# Mutational analysis of an antibody Fv designed against a DUF951 protein

The target is a bacterial DUF951 domain-containing protein with the sequence: MGILPVQVGDYVMLRKPHACGENRWQVVRLGADVGLVCARCQRRILMPRDEFDRRLRRRLPEERQEGETSGD

The starting antibody Fv has the sequence: VH: QVQLVQSGAEVKKPGASVKVSCKASGYTVTEYFIHWVRQAPGQGLEWMGYIIIIANHKNYHQNFKDRVTMTRDTSISTAYMELSRLRSDDTAVYYCARDDLFTEIEGFFDPWGQGTTVTVSS VL: DIVMSQSPSSLSASVGDRVTITCKSSQSITREDDGKNVLAWYQQKPGKSPKLLIYWASSRLSGVPDRFSGSGSGTDFTLTISSLQPEDFATYYCQQSLNPTTFGQGTKLEIK

Predicted structure:
């Protein structure tokens, strides 16, 4: 089973948690760089897409966002 | 130059709700937080929470989580803060403030809206 | 919540004076993963919204006069105005940007 495409608004886990101990990140930018915001402490990181792909552990289920959902 | 323009002053009775708007002008990107901060007369600044505009994600301070709702409408570049079950100590100036994702000033607020005075009186 | 304690609560000074305002946090606000001090200083004039002056403890925002400087790390931070001008009459706030964000109680600066 392959990993589904990641979208802005999704929560993901990386292979290691960061310093605050949380490992859930919200995707806030997709492109050549991927922007992430920590679900607990709101730490923001920007990493190259290839680094993101290497560090990505999985996409988490997420409640549909108002007005931006991919209902198509 | 980016500006945040807020809705006008409000007078409310205890138990009512107020909804303050914050419109961004001169700016078309959605990669920012809008924070809400209030200031009671003669008092300091009290952070209420934020909304991440692009992701529609909200984070409320514990003191407000049961009474505040933050929303946005990206089609008109406007964020909203609604505070319910108002009481007299909610009398304050309510500010919106921008926090840009992934800039040199991330986590800090620039610019601020002009403020919206909310008066709650019997 | 991290408590930000400012001192003094108020002060009066003359034009040309050097003024120092302090801000102490109840715990370190040095971010572990990059070592940055997540502290800002704001100026608020009566009837106006706050304006950002200093970010990352010591970096001055573009357009802020160079008489304003910030320093400190960990839990102890200062804002210095090296030669006070009449337009510097205001209340000054520090802010830490960890979650949840908190502000100091403010320091009111009056010019004699």
């Amino acid at each position: 089973m392959g990993i589904l495409p990641v979208q802005v608004g999704d929560y993901v886990m990386l292979r290691k948690p960061h310093a605050c101990g949380e490992n859930r990140w919200q995707v806030v930018r997709l492109g050549a760089d991927v922007g992430l915001v920590c679900a607990r402490c709101q730490r923001r990181i920007l990493m190259p897409r290839d680094e993101f792909d290497r560090r990505l552990r999985r996409r988490l289920p997420e409640e549909r966002q108002e007005g931006e959902t991919s209902g198509d | 130059q980016v500006q945040l323009v807020q809705s006008g002053a409000e007078v409310k009775k205890p138990g009512a709700s107020v909804k303050v708007s914050c419109k961004a002008s001169g700016y078309t990107v959605t990669e920012y937080f809008i924070h809400w901060v209030r200031q009671a007369p003669g008092q300091g600044l009290e952070w209420m929470g934020y909304i991440i505009i692009i992701a529609n994600h909200k984070n409320y301070h514990q003191n407000f989580k049961d009474r505040v709702t933050m929303t946005r409408d990206t089609s008109i570049s406007t964020a909203y803060m609604e505070l319910s079950r108002l009481r007299s100590d909610d009398t304050a100036v309510y500010y919106c403030a921008r926090d840009d994702l992934f800039t040199e000033i991330e986590g800090f607020f620039d610019p601020w809206g002009q403020g919206t005075t909310v008066t709650v009186s019997s | 919540d991290i408590v930000m304690s400012q001192s003094p609560s108020s002060l009066s000074a003359s034009v040309g004076d050097r003024v120092t305002i302090t801000c102490k946090s109840s715990q370190s606000i040095t971010r572990e993963d990059d070592g940055k001090n997540v502290l800002a200083w704001y100026q608020q004039k009566p009837g106006k919204s706050p304006k950002l002056l200093i970010y990352w403890a010591s970096s001055r925002l573009s357009g802020v006069p160079d008489r304003f400087s910030g320093s400190g790390s960990g839990t102890d931070f200062t804002l210095t105005i090296s030669s006070l001008q009449p337009e510097d009459f205001a209340t000054y706030y520090c802010q830490q940007s960890l979650n949840p964000t908190t502000f100091g109680q403010g320091t009111k600066l009056e010019i004699k």

Residues are numbered sequentially along each chain. The site lies mainly on the target's strands, where hydrophobic Val28, Val37 and Leu46 accompany polar Gln26 and Gln42 and positively charged Arg29, Arg43 and Arg44. A target loop from Ala39 to Cys41 adjoins these strands.

All structures and binding changes described here are computational predictions, not experimental observations. Each mutant is compared with the parent sequence, meaning the best design up to that point.

## 1. Heavy-chain glutamate 106 to aspartate

Mutating heavy-chain glutamate 106 to aspartate, in CDR-H3, is predicted to be neutral. Both side chains rest against target Arg44, so shortening the acid by one methylene preserves charge and contact. The parent sequence is retained.

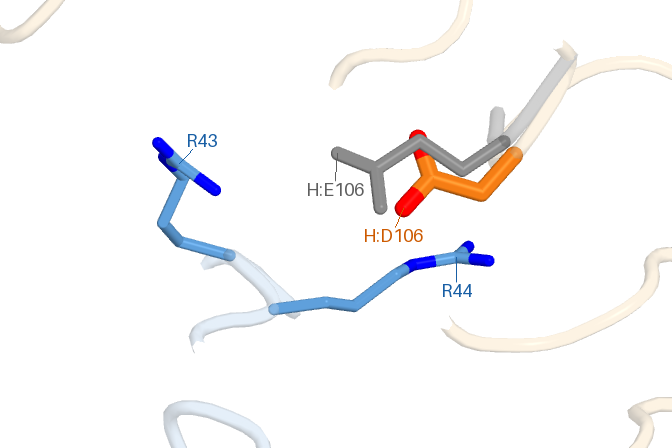
Heavy-chain glutamate 106 (gray) to aspartate (orange), with target Arg43 and Arg44 in blue. Dashes in these pictures mark polar contacts in a single prediction; a bond that most other predictions lack is treated as absent in the text.

## 2. Heavy-chain phenylalanine 102 to tyrosine

With heavy-chain phenylalanine 102 changed to tyrosine, predicted binding is weaker. Phe102 in CDR-H3 lies against target Val28, Arg29, Gly35, Arg44, Ile45 and Leu46. Tyrosine adds hydrogen bonds to the target backbone at Leu36 and Ile45 but loses Arg29, while heavy-chain Leu101 loses Arg44. The new bonds may not repay the cost of burying a hydroxyl and disturbing the packing. Phenylalanine stays.

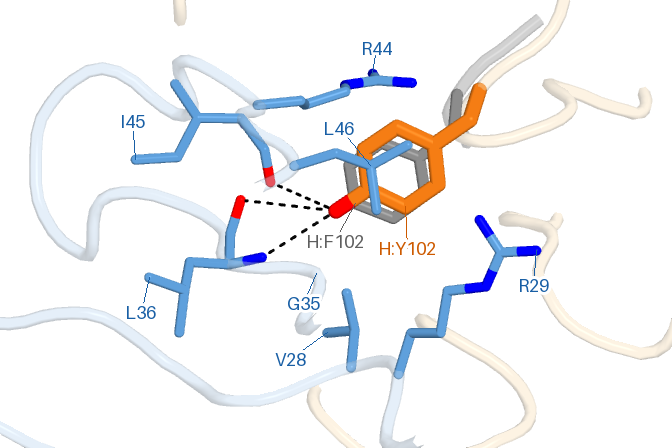
Heavy-chain phenylalanine 102 to tyrosine, among target Val28, Arg29, Gly35, Leu36 and Arg44 to Leu46.

## 3. Light-chain aspartate 33 to tyrosine

The mutation of light-chain aspartate 33 to tyrosine is expected to reduce affinity greatly and is discarded. Asp33 in CDR-L1 forms a salt bridge with target Arg43, which an uncharged ring cannot replace. That loss is a plausible cause, although the mutant cannot be placed reliably on the target.

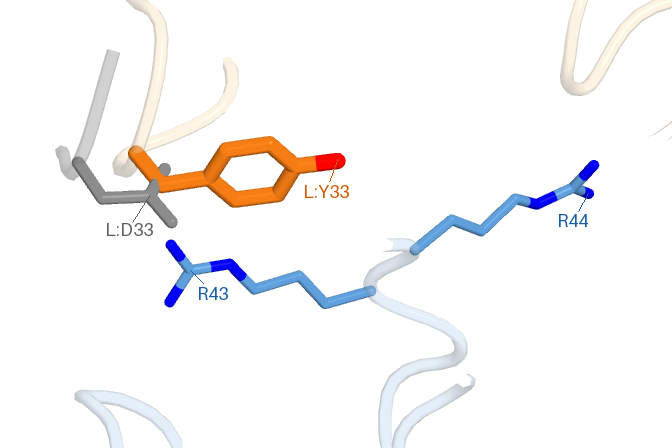
Light-chain aspartate 33 to tyrosine, with target Arg43 and Arg44.

## 4. Heavy-chain alanine 55 to lysine

Heavy-chain alanine 55 to lysine comes out far behind in the prediction and is not kept. Ala55 in CDR-H2 touches target Gln26. A long, charged side chain may fit poorly here, but there is no dependable structure of the mutant to confirm this.

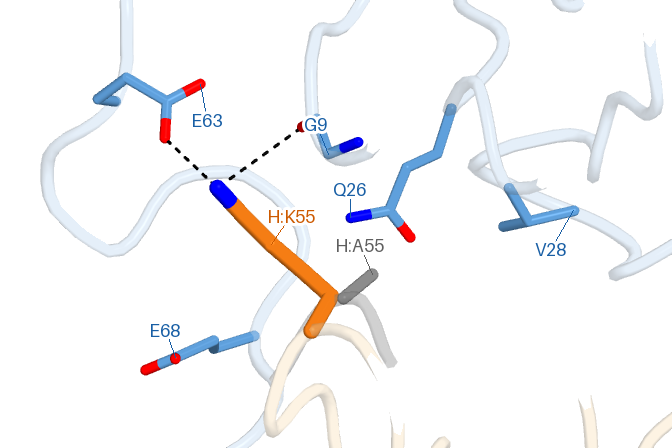
Heavy-chain alanine 55 to lysine, with target Gly9, Gln26, Val28, Glu63 and Glu68.

## 5. Heavy-chain phenylalanine 33 to tyrosine

Changing heavy-chain phenylalanine 33 to tyrosine leaves predicted binding about the same. Either ring in CDR-H1 meets target Arg44. Elsewhere, heavy-chain Tyr50 gains a hydrogen bond to target Gln42, while contacts with target Gln26, Arg40 and Arg44 are lost, perhaps cancelling the gain. The parent sequence stands.

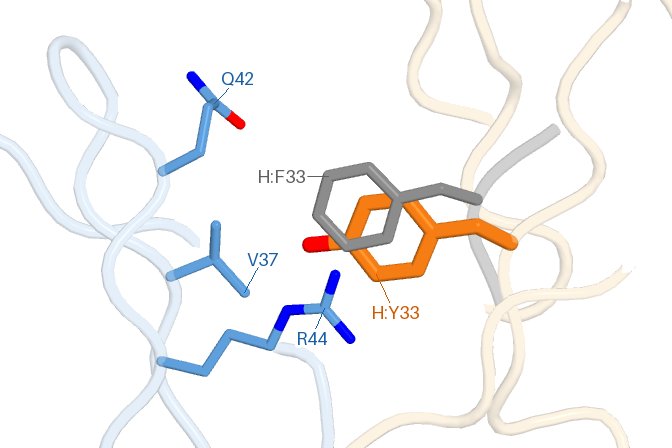
Heavy-chain phenylalanine 33 to tyrosine, with target Val37, Gln42 and Arg44.

## 6. Heavy-chain alanine 55 to threonine

Heavy-chain alanine 55 to threonine is expected to enhance affinity and is carried forward. Whereas alanine only touches target Gln26, threonine hydrogen-bonds to it and also reaches Gly9 and Val28, although heavy-chain Ile54 gives up its own Val28 contact. A compact residue with both a hydroxyl and a methyl group seems to suit this partly polar surface in a way lysine does not.

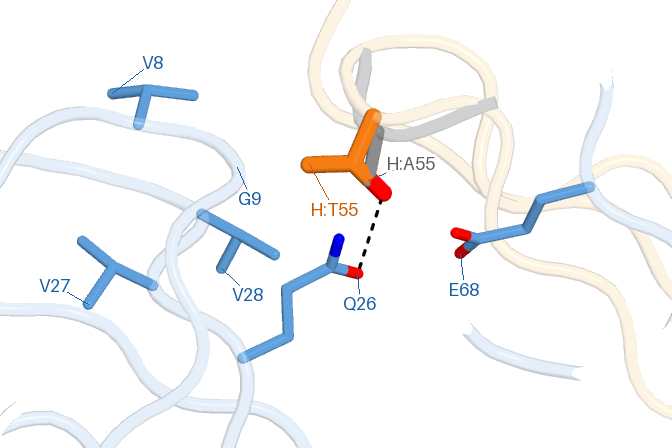
Heavy-chain alanine 55 to threonine, with target residues including Gly9, Gln26 and Val28.

## 7. Heavy-chain tyrosine 50 to glycine and glutamate 106 to aspartate

Together, heavy-chain tyrosine 50 to glycine and glutamate 106 to aspartate are predicted to be neutral. Glycine gives up the CDR-H2 tyrosine's contact with target Gln42, and aspartate only grazes Arg44. Heavy-chain His57 and Asn59 pick up contacts with Gln42, which may compensate. Neither mutation is adopted.

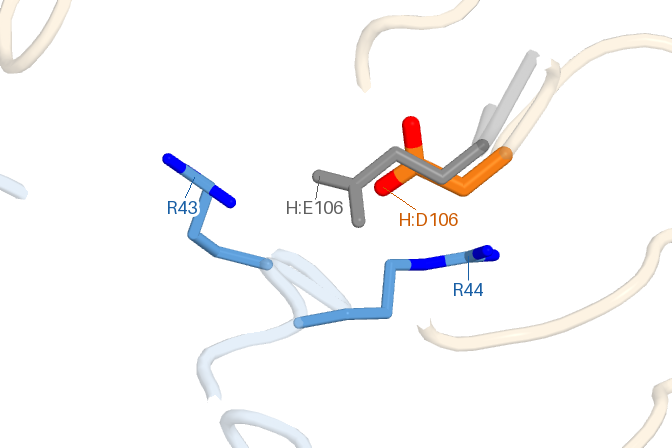
Heavy-chain glutamate 106 to aspartate in the double mutant, with target Arg43 and Arg44.

## 8. Heavy-chain glutamate 106 to arginine and glycine 107 to arginine

The mutant combining heavy-chain glutamate 106 to arginine and glycine 107 to arginine is predicted to bind worse. Arg106 scarcely reaches target Arg44. Arg107 hydrogen-bonds to the target backbone at Cys41 and Gln42 but brings its positive charge close to Arg44. Repulsion is a reasonable explanation, though the two mutations cannot be judged separately. Both are dropped.

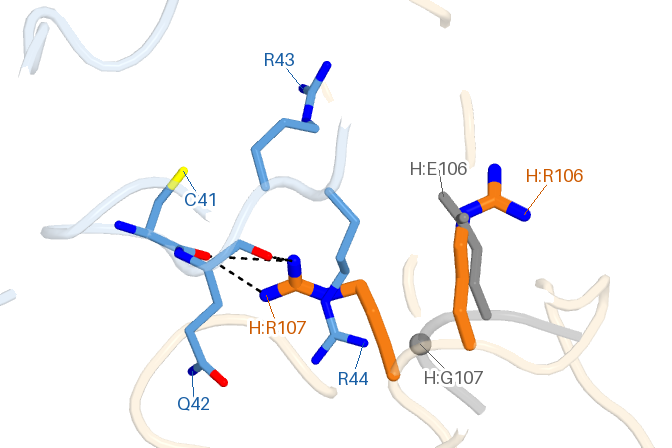
Heavy-chain glutamate 106 and glycine 107, each to arginine, with target Cys41 to Arg44.

## 9. Heavy-chain isoleucine 52 to threonine

Mutating heavy-chain isoleucine 52 to threonine is predicted to be deleterious. Ile52 in CDR-H2 sits against target Val37, whereas threonine loses that contact and merely brushes Val28. The smaller, more polar residue probably covers these valines less well, and isoleucine remains.

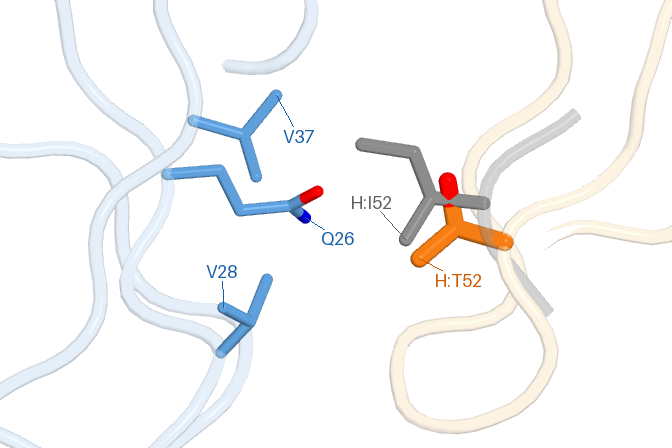
Heavy-chain isoleucine 52 to threonine, with target Gln26, Val28 and Val37.

## 10. Heavy-chain phenylalanine 102 to aspartate and light-chain aspartate 33 to phenylalanine

When heavy-chain phenylalanine 102 to aspartate is paired with light-chain aspartate 33 to phenylalanine, predicted binding is far weaker. The first removes an extensively packed ring, and the second removes the salt bridge to target Arg43. Either loss could be responsible, and the mutant's binding geometry is uncertain. The parent sequence is unchanged.

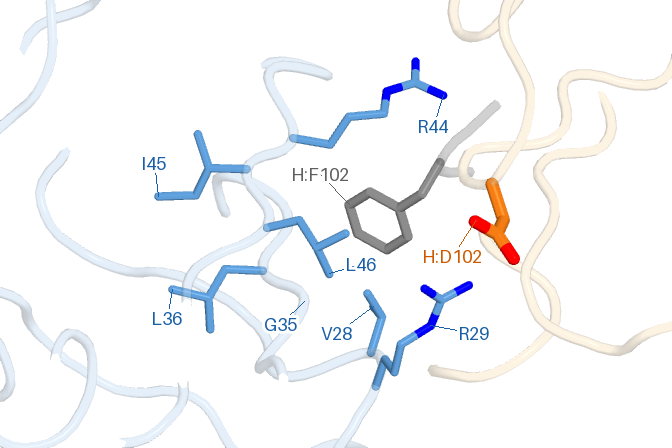
Heavy-chain phenylalanine 102 to aspartate, overlaid on the parent's pose, with target residues including Val28, Arg29, Arg44 and Leu46.

## 11. Light-chain proline 100 to leucine

Light-chain proline 100 to leucine comes out ahead in the prediction and joins the parent sequence. Pro100 in CDR-L3 has no consistent target contact. Leucine lies against target Cys41, and its backbone hydrogen-bonds to the Cys41 backbone and to Gln42. Replacing proline frees a backbone NH, which may help outweigh the loss of the salt bridge between light-chain Asp34 and target Arg43.

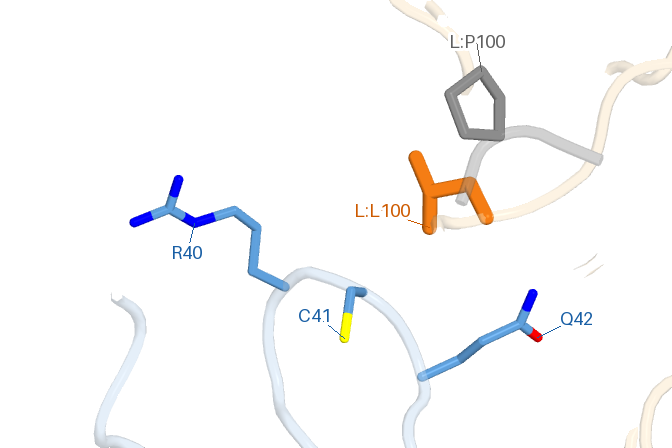
Light-chain proline 100 to leucine, with target Arg40, Cys41 and Gln42.

## 12. Heavy-chain glutamate 106 to aspartate

In this new background, heavy-chain glutamate 106 to aspartate comes out level in the prediction. Aspartate adds a salt bridge to target Arg44, so the contacts alone do not explain the lack of benefit. Glutamate is retained.

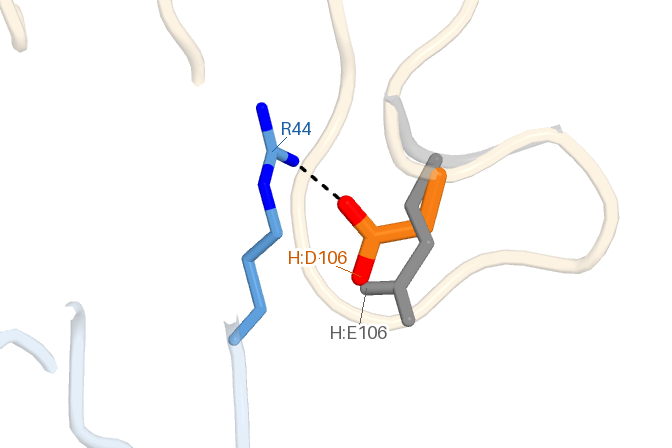
Heavy-chain glutamate 106 to aspartate, beside target Arg44.

## 13. Heavy-chain tyrosine 50 to serine

Heavy-chain tyrosine 50 to serine is predicted to be beneficial and is adopted. A hydrogen bond to target Gln42 replaces the ring's packing against it. Heavy-chain Asn59 also bonds to Gln42, giving up the Arg40 backbone, while light-chain Leu100 loses its Gln42 bond. Since the mutant containing glycine here shows no predicted gain, serine's hydroxyl may matter as well as its small size.

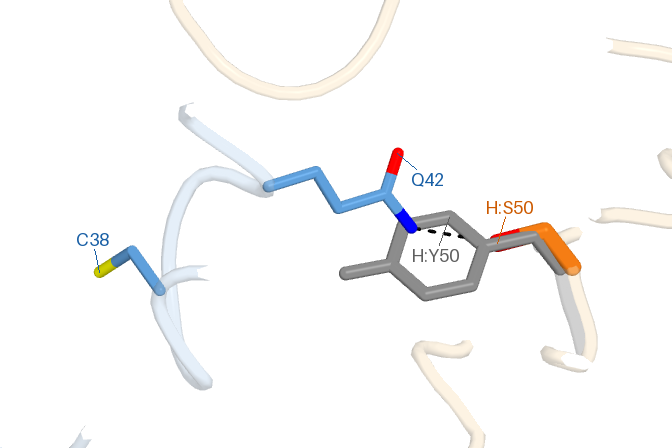
Heavy-chain tyrosine 50 to serine, with target Cys38 and Gln42.

## 14. Heavy-chain leucine 101 to glutamine

Changing heavy-chain leucine 101 to glutamine is expected to reduce affinity. Leu101 in CDR-H3 fits against target Val28, Val37 and Arg44, all of which glutamine hardly contacts. A polar amide appears poorly matched to this largely hydrophobic patch, and leucine is kept.

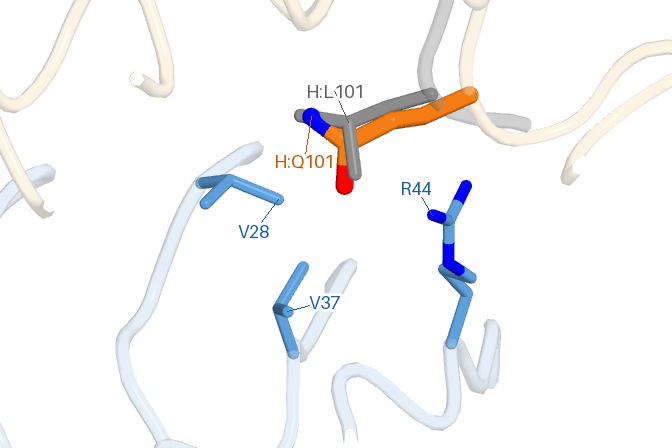
Heavy-chain leucine 101 to glutamine, with target Val28, Val37 and Arg44.

## 15. Heavy-chain glutamate 106 to aspartate

With heavy-chain Ser50 in place, heavy-chain glutamate 106 to aspartate is again predicted to be neutral. The salt bridge to target Arg44 reappears without evident advantage, suggesting that either acid serves. The mutation is not carried forward.

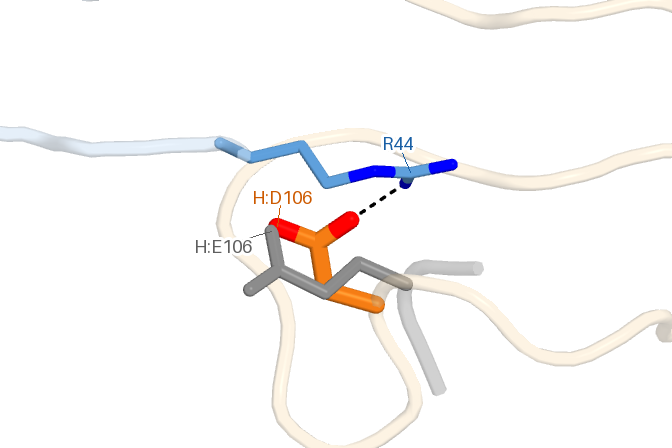
Heavy-chain glutamate 106 to aspartate, shown with target Arg44.

## 16. Heavy-chain histidine 57 to methionine and aspartate 100 to proline

With heavy-chain histidine 57 changed to methionine and aspartate 100 to proline, predicted binding is stronger, and both mutations are kept. His57 in CDR-H2 hydrogen-bonds to target Tyr11, Gln65 and the Ala39 backbone. Methionine forfeits those bonds but still packs against Tyr11, Gln26 and Ala39, and adds Val37. Position 100 in CDR-H3 makes no lasting target contact before or after. Better hydrophobic packing, a stiffer loop, or both could account for the result.

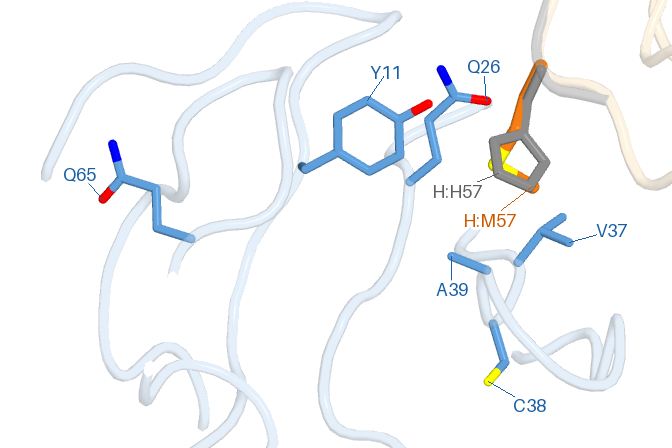
Heavy-chain histidine 57 to methionine, with target Tyr11, Gln26, Val37, Cys38, Ala39 and Gln65.

## The resulting design and the target's preferences

The best design overall combines heavy-chain Ser50, Thr55, Met57 and Pro100 with light-chain Leu100. It is predicted to bind far better than the starting Fv, and its interface is modelled with confidence.

Its sequence is: VH: QVQLVQSGAEVKKPGASVKVSCKASGYTVTEYFIHWVRQAPGQGLEWMGSIIIITNMKNYHQNFKDRVTMTRDTSISTAYMELSRLRSDDTAVYYCARDPLFTEIEGFFDPWGQGTTVTVSS VL: DIVMSQSPSSLSASVGDRVTITCKSSQSITREDDGKNVLAWYQQKPGKSPKLLIYWASSRLSGVPDRFSGSGSGTDFTLTISSLQPEDFATYYCQQSLNLTTFGQGTKLEIK

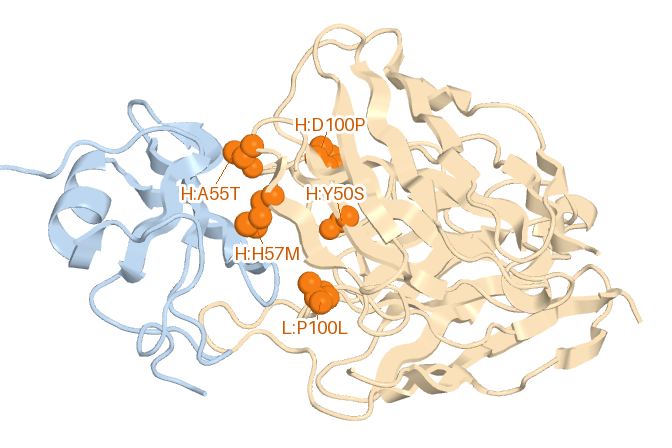
The final complex, with the target pale blue, the binder pale orange and side chains that differ from the start as orange spheres.

The predictions favor a hydrophobic center, with heavy-chain Ile52, Leu101 and Phe102 covering the target surface around Val28, Val37 and Arg44. Acids meet the target's arginines: light-chain Asp33 pairs with Arg43, while heavy-chain Glu31 and Asp99, neither tested by mutation, pair with Arg29 and Arg44. Heavy-chain position 106 accepts either acid, and heavy-chain position 33 either phenylalanine or tyrosine.

Around this center, the predictions prefer small hydroxyl residues at heavy-chain positions 50 and 55, facing target Gln42 and Gln26, and leucine at light-chain position 100, where the backbone can bond to target Cys41. Heavy-chain Met57 and Pro100 are supported only as a pair. The changes to avoid, on these predictions, are polar replacements in the hydrophobic center, lysine at heavy-chain position 55, a pair of arginines near target Arg44, and an aromatic ring in place of light-chain Asp33.